Client: Which surface of the target does this binder cover?

Consultant: The target is a DUF2239 domain-containing protein from Alphaproteobacteria. The binder, a 72-residue minibinder, lays its second and third helices over an exposed strand and the helices flanking it. Every structure and outcome here is a computational prediction, and none comes from an assay.

Client: The target sequence is: MPTYTAFIQDMWIATGSRDEIVATLRTVPPPPRASDLLVFDDASGRQIDFDLRESGEEADAPRPRGRPSLGVVAREVTLLPRHWDWLAAQPGGASAVLRRLVDEARKRDGSGRAGKDAAYHFLSAIAGDRPRFEEATRALYADDRDRFAALMADWPVGIRNHALALAFGGEAA

The starting binder is: MKLITREELEKLIEELKEKGVKFTERQLLQLESNLEQQTEASNLLIYQTIAKAIPDEELREAFKKKFEKLMQ

Co-folded model of the target and the binder:
Amino acid sequence: MPTYTAFIQDMWIATGSRDEIVATLRTVPPPPRASDLLVFDDASGRQIDFDLRESGEEADAPRPRGRPSLGVVAREVTLLPRHWDWLAAQPGGASAVLRRLVDEARKRDGSGRAGKDAAYHFLSAIAGDRPRFEEATRALYADDRDRFAALMADWPVGIRNHALALAFGGEAA
Amino acid sequence: MKLITREELEKLIEELKEKGVKFTERQLLQLESNLEQQTEASNLLIYQTIAKAIPDEELREAFKKKFEKLMQ
Repeated sequence: MPTYTAFIQDMWIATGSRDEIVATLRTVPPPPRASDLLVFDDASGRQIDFDLRESGEEADAPRPRGRPSLGVVAREVTLLPRHWDWLAAQPGGASAVLRRLVDEARKRDGSGRAGKDAAYHFLSAIAGDRPRFEEATRALYADDRDRFAALMADWPVGIRNHALALAFGGEAA
Repeated sequence: MKLITREELEKLIEELKEKGVKFTERQLLQLESNLEQQTEASNLLIYQTIAKAIPDEELREAFKKKFEKLMQ
């Protein structure tokens, strides 16, 4: 389930769905300037446009007709012969097996790379001009949690802790 | 209205852990931030973060009542 995180200036105010963020923001004083509210997509760490008046999932996604969809999209892929031989031997057929393997790989991509990228994008947007930002980035990608935290020790606690949560805080949304 | 102290928050968390509640590292980091930031929303944000960690409705309601009493 995707989550978002709202900051007002350098303070971590809310994490949750769009609706949860709107609800929380209505209970706090408005930011001094509209630009002081920053909302980030937790999966990517990138800032998103967020409008309190229009809390809907606007997306402008055209609603497909009511007809059922197949749920899959065909694409051509090239694999080695031994890959095709193995897939053909699996129960359920090559397509079903490939979908399962891709889903397992996406789940296992908790190698932390996605979380580190999210932390980097977040910090680039909200803390890129802070002292030692470049050192913190190097520690992040060196997988050195203790040094990463130490380099941010004098930064606002919300920024430091959200970056730690993105990079090392377990499964991302 | 009073702001929750670190001692009160740590005690609440330990009691919930003893009752089987698990907190993710993200949740613990958010709780620490809200405790340290001491904004007007800190108590609300702490309450919401803990309540989301409690899957059992009966336990969540007991926590709500305890939290409300603590903040009187």

Each trial alters the parent, meaning the best design so far. What does E25D/E40S/K52F do?

Consultant: Binder Glu25 forms a salt bridge with target Arg145, Glu40 rests on target Pro29, and Lys52 pairs with target Glu20 while hydrogen-bonding to the Thr15 backbone. The variant underperforms in silico. Asp25 touches target Gly170, Ser40 has no lasting contact, and Phe52 merely leans on Glu20. Losing both salt bridges probably outweighs a new one between binder Glu36 and target Arg160.

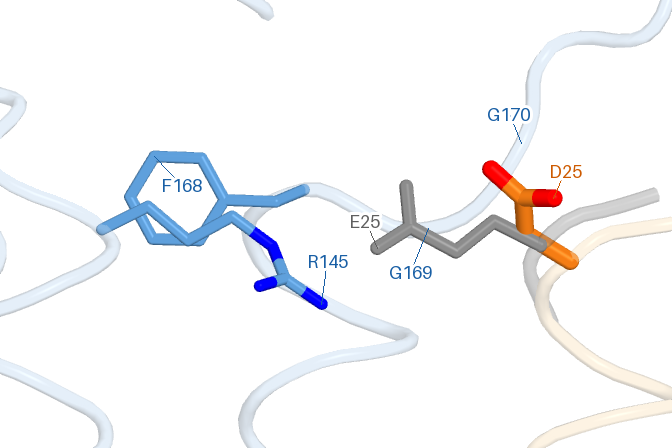
E25D near target Arg145 and Gly170, with the old side chain gray, the new one orange and target residues blue. Dashes in these pictures mark polar contacts in a single prediction; the text counts only contacts that most of the models share.

Client: How about L29F/S33D?

Consultant: Binder Leu29 lies against target Asn161, Leu164 and Ala165, and Ser33 hydrogen-bonds to that same asparagine. The calculation strongly disfavors the pair. No reliable bound arrangement emerges, so I can only suspect that a bulky ring, a buried charge or both fit poorly against this target helix.

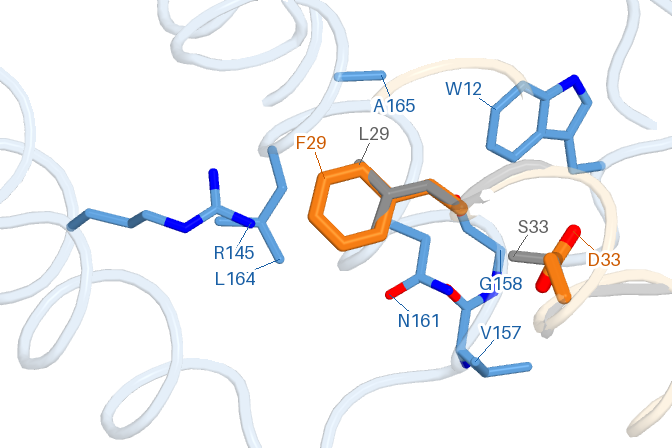
L29F/S33D overlaid on the parent's pose, by target Val157, Asn161 and Ala165.

Client: And E40F/L45Y, on the third helix?

Consultant: Binder Glu40 touches target Pro29, and Leu45 sits on target Ile13. By the model, this variant is far less likely to bind. It cannot be placed with confidence; the aromatic rings may need more room than this face offers.

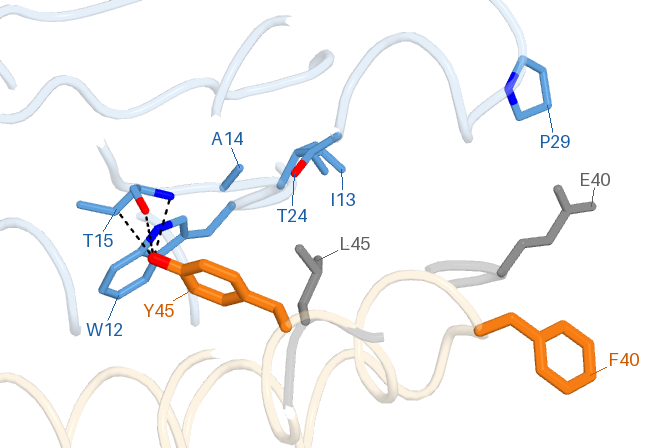
E40F/L45Y with target Ile13, Thr24 and Pro29.

Client: What happens with Q37E/A41V?

Consultant: Binder Gln37 contacts target Met11 and Val157 and bonds to the Trp12 backbone, while Ala41 touches target Val28. This pair outperforms the parent in silico and replaces it. Glu37 keeps only Met11, but Val41 spans target Val28 and Pro29, and binder Gln30 and Asn34 gain hydrogen bonds to the target strand's backbone. Fuller nonpolar packing and those bonds may explain the gain, though neither swap is isolated.

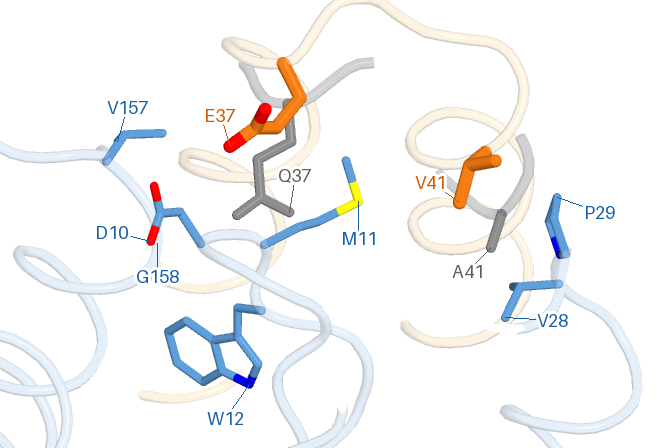
Q37E/A41V among target Met11, Trp12, Val28 and Pro29.

Client: What comes of S33H/L44H?

Consultant: Binder Ser33 now sits against target Val157, and Leu44 against target Thr27. The variant is heavily disfavored by the calculation, with no dependable pose to inspect. My inference is that histidine crowds position 33, although the other swap could contribute.

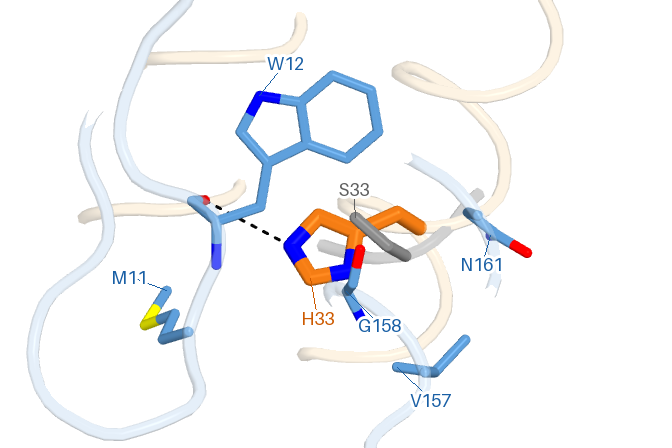
S33H beside target Trp12, Val157 and Asn161.

Client: What does L29Q do alone?

Consultant: Binder Leu29 nestles among target Trp12, Asn161, Leu164 and Ala165. The model rates the glutamine version less likely to bind. Of those partners, Gln29 retains only Ala165, adding a hydrogen bond to the target's Gly169 backbone. That bond apparently cannot repay the lost hydrophobic packing.

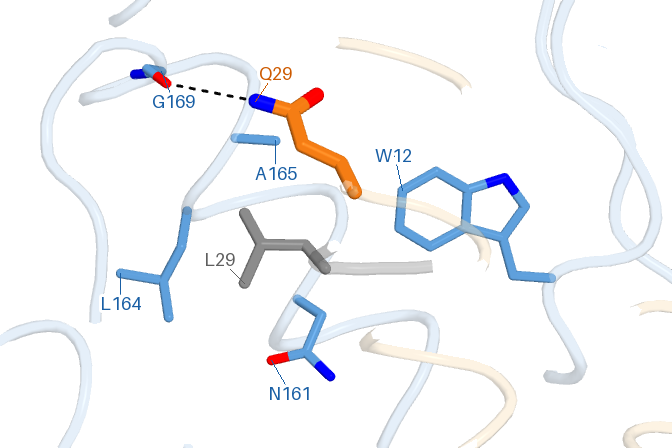
L29Q with target Trp12, Ala165 and Gly169.

Client: And L44E?

Consultant: Binder Leu44 rests on target Thr27. The calculation finds little difference, so the parent stays. Glu44 only grazes Thr27, which suggests that leucine's contact there contributes little.

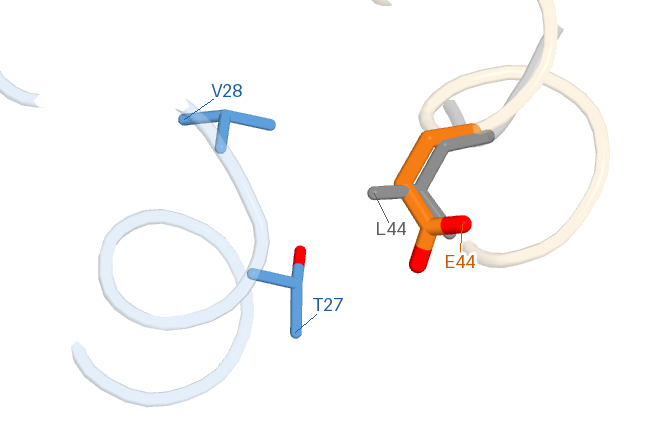
L44E next to target Thr27 and Val28.

Client: How does S33A fare?

Consultant: In this parent, binder Ser33 touches target Val157 but lacks its original hydrogen bond to Asn161. The swap is favored by the calculation and is carried forward. Ala33 fits against both Val157 and Asn161. Burying a hydroxyl costs its interactions with water, so a plain methyl group probably suits this close approach better.

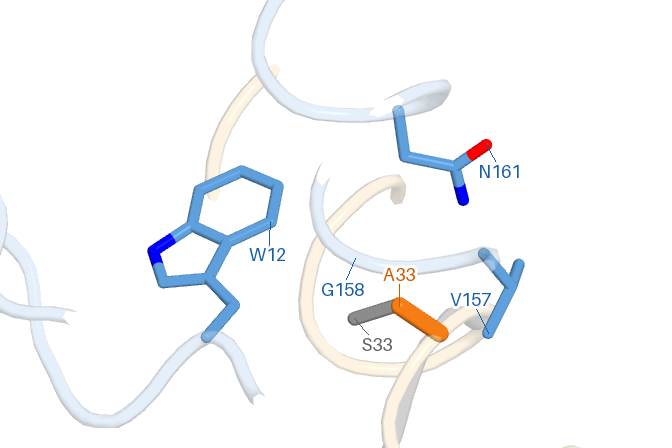
S33A facing target Val157 and Asn161.

Client: What about E25S/A33S/L44I?

Consultant: Binder Glu25 pairs with target Arg145 and bonds to the Glu171 backbone, Ala33 meets target Val157 and Asn161, and Leu44 touches target Thr27. In silico, the combination underperforms. Ser33 keeps the same neighbors, while Ser25 and Ile44 scarcely reach the target. The missing salt bridge and the restored hydroxyl are both plausible costs.

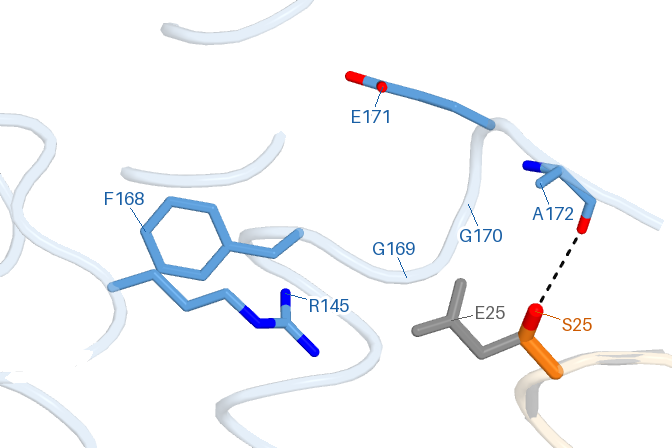
E25S near target Arg145, Gly169 and Glu171.

Client: What is predicted for L29N/K52L?

Consultant: Binder Leu29 contacts target Trp12, Asn161 and Ala165, and Lys52 links to target Thr15 and Glu20. Binding becomes much less likely, by the model, and no trustworthy complex appears. Removing a hydrophobic contact on one helix and a charge pair on the other may loosen both together.

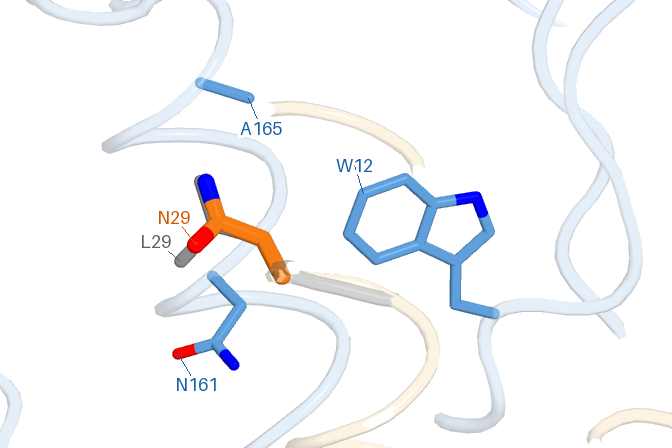
L29N overlaid on the parent's pose, with target Trp12, Asn161 and Ala165.

Client: And E32D?

Consultant: Binder Glu32 just brushes target Asn161. The swap performs about level with the parent in silico and is not kept. Asp32 does hydrogen-bond to Asn161, but such a bond may gain little over bonding to water.

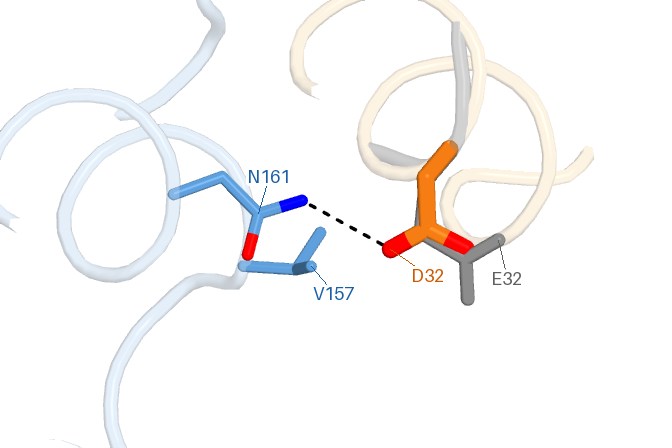
E32D beside target Val157 and Asn161.

Client: Where does L45Q lead?

Consultant: Binder Leu45 covers target Met11 and Ile13. The calculation disfavors this swap. Gln45 instead meets target Trp12 and Ala14 and bonds to the Thr15 backbone, while binder Arg26 and Leu29 lose their packing against Trp12. The amide seems to find a polar partner at the expense of the fit elsewhere.

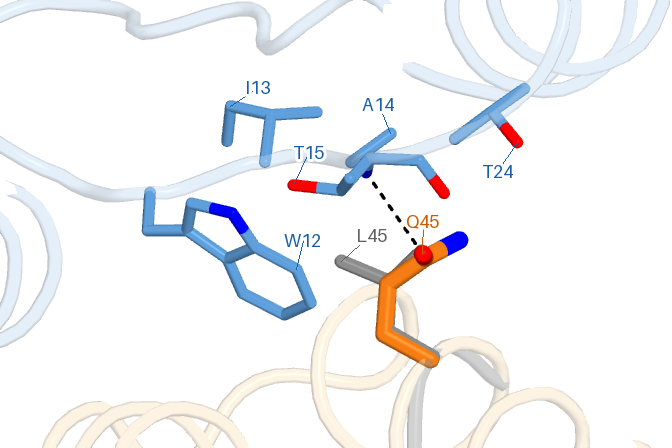
L45Q with the parent overlaid on the new pose, along target Trp12 through Thr15.

Client: What about L44I/L45A/K52N?

Consultant: Binder Leu44 touches target Thr27, Leu45 covers target Met11 and Ile13, and Lys52 holds target Thr15 and Glu20. By the model, binding is about as likely as before, and the parent stands. Ile44 adds target Val28, Ala45 keeps Ile13, and binder Val41 gains Met11 and Ile13, but Asn52 hardly reaches Glu20. Closer packing may offset the lost lysine contacts.

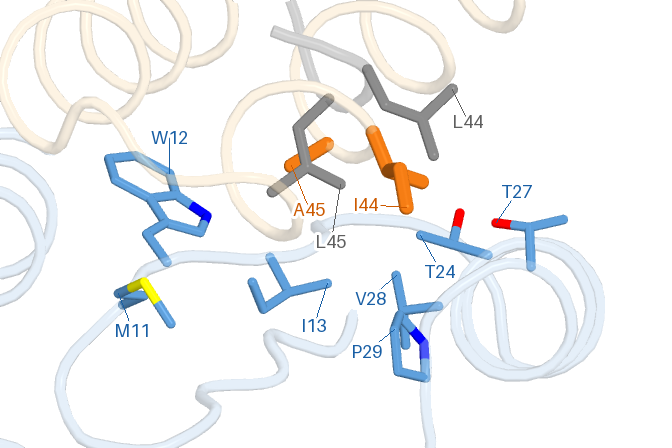
L44I/L45A with target Met11, Ile13, Thr27 and Val28.

Client: How does L29I/Q30D/N34F turn out?

Consultant: All three binder residues meet target Trp12: Leu29 lies against it, Asn34 bonds to its backbone, and Gln30 bonds to the backbone there and at Ile13. The variant underperforms by a wide margin in silico. Its placement is uncertain, but aspartate and phenylalanine side chains cannot donate hydrogen bonds as the amides can, which could release the strand.

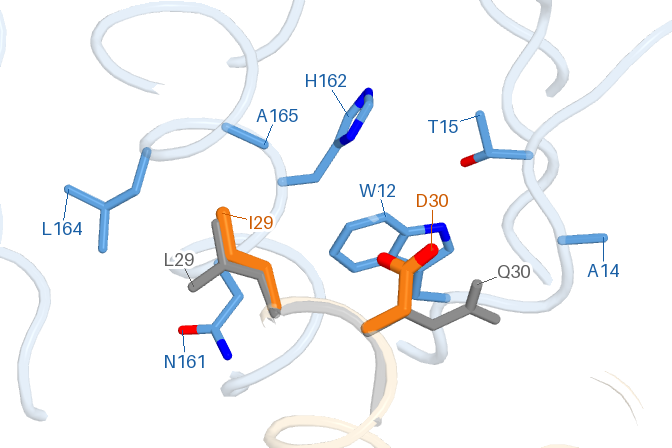
L29I/Q30D overlaid on the parent's pose, near target Trp12, Thr15 and Asn161.

Client: And V41A/L44I/Q48N?

Consultant: Binder Val41 spans target Val28 and Pro29, while Leu44 touches target Thr27 and Gln48 hydrogen-bonds to it. This set is less likely to bind, by the model. Ile44 reaches Val28 too, but Ala41 loses Pro29 and Asn48 loses the hydrogen bond. Shortening the side chains at 41 and 48 plausibly leaves gaps.

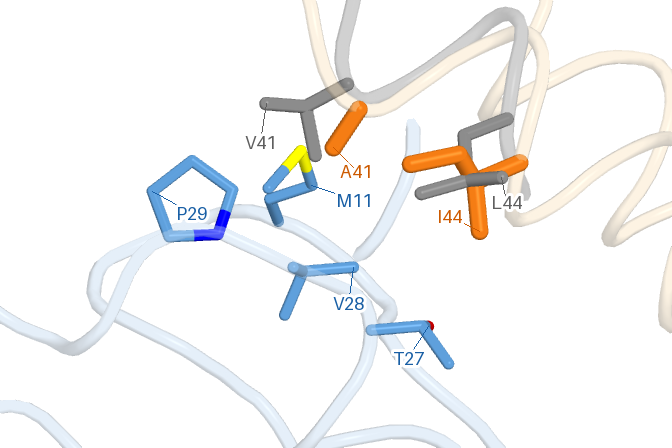
V41A/L44I against target Thr27, Val28 and Pro29.

Client: What does L29I/E32H/A33S give?

Consultant: Binder Leu29 contacts target Trp12, Asn161 and Ala165, Glu32 skims Asn161, and Ala33 meets Asn161 and Val157. The trial is disfavored by the calculation. Ile29 loses Ala165 and the backbone hydrogen bond to Asn161, His32 makes no persistent contact, and Ser33 bonds to Asn161. Leucine's shape may matter as well as its hydrophobicity, though the return to serine could itself explain the drop.

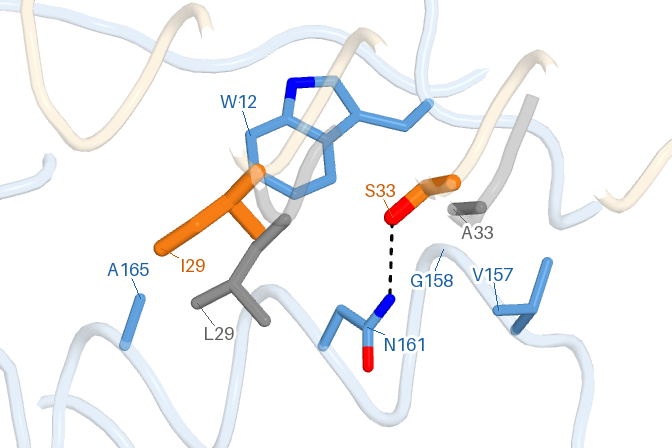
L29I/A33S among target Trp12, Val157, Asn161 and Ala165.

Client: How about L44I/L45A/Q48H?

Consultant: Binder Leu44 and Gln48 both engage target Thr27, and Leu45 covers target Met11 and Ile13. The variant outperforms in silico and becomes the parent. His48 keeps the Thr27 hydrogen bond while lying against Thr24 and Thr27, Ile44 adds target Val28, and Ala45 retains Ile13. Binder Val41 gains Met11 and Ile13, perhaps using room left by the smaller Ala45. The earlier trial sharing L44I/L45A also changed Lys52, so histidine cannot take sole credit.

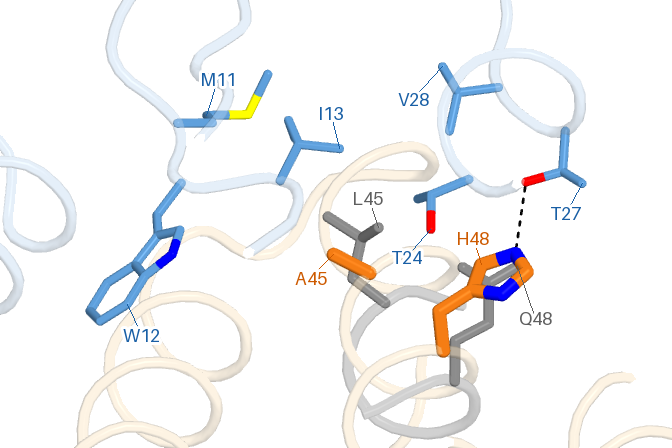
L45A/Q48H with target Met11, Ile13, Thr24 and Thr27.

Client: And E32D/Q38G/K52N?

Consultant: Binder Glu32 skims target Asn161, Gln38 sits in a loop without a regular partner, and Lys52 engages target Thr15 and Glu20. The calculation shows no clear preference, so these swaps are not kept. Asp32 bonds to Asn161, Gly38 stays uninvolved, and Asn52 touches Glu20 without a salt bridge. New hydrogen bonds, including one from binder Glu37 to the target's Trp12 backbone, may compensate.

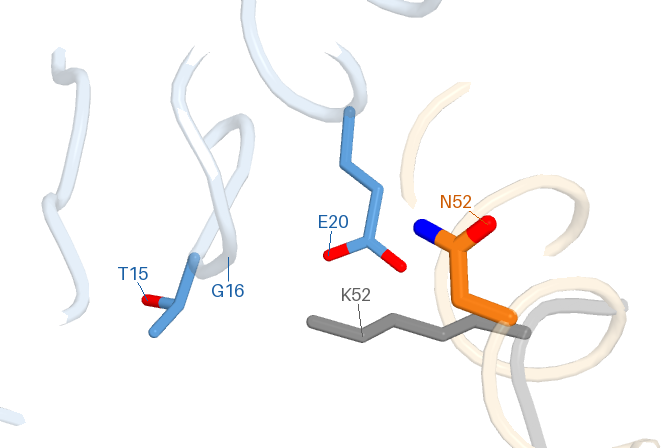
K52N near target Thr15, Gly16 and Glu20.

Client: Which design comes out best overall?

Consultant: The one carrying S33A/Q37E/A41V/L44I/L45A/Q48H. By the model, it is far more likely to bind than the start, and its interface is predicted with confidence.

Its sequence is: MKLITREELEKLIEELKEKGVKFTERQLLQLEANLEEQTEVSNIAIYHTIAKAIPDEELREAFKKKFEKLMQ

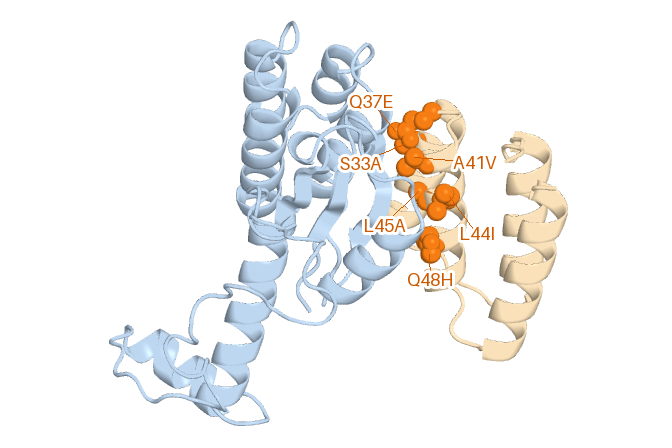
The whole final complex, with the target pale blue, the binder pale orange and side chains that differ from the start as orange spheres.

Client: So what does this target want from a binder?

Consultant: On the binder's second helix, the predictions favor leucine at 29 against target Trp12, Asn161 and Ala165, and alanine at 33 against target Val157 and Asn161. Single swaps support both. The favored design also has amides at 30 and 34 bonding to the target strand's backbone, and Arg26 pairing with target Asp42.

On the third helix, they favor compact nonpolar side chains, Val41, Ile44 and Ala45, over the target's Met11, Ile13 and Val28 patch, with His48 on target Thr24 and Thr27, although that evidence comes from combined swaps. Binder Lys52 pairs with target Glu20, but asparagine is tolerated there alongside other changes, and positions 32 and 44 allow some variation.

The predictions argue against polar side chains at 29 and glutamine at 45. They also disfavor combinations that put rings at 29, 33 or 45, add charge at 33, or remove the amides facing the strand. An extra hydrogen bond is not enough when it costs close packing.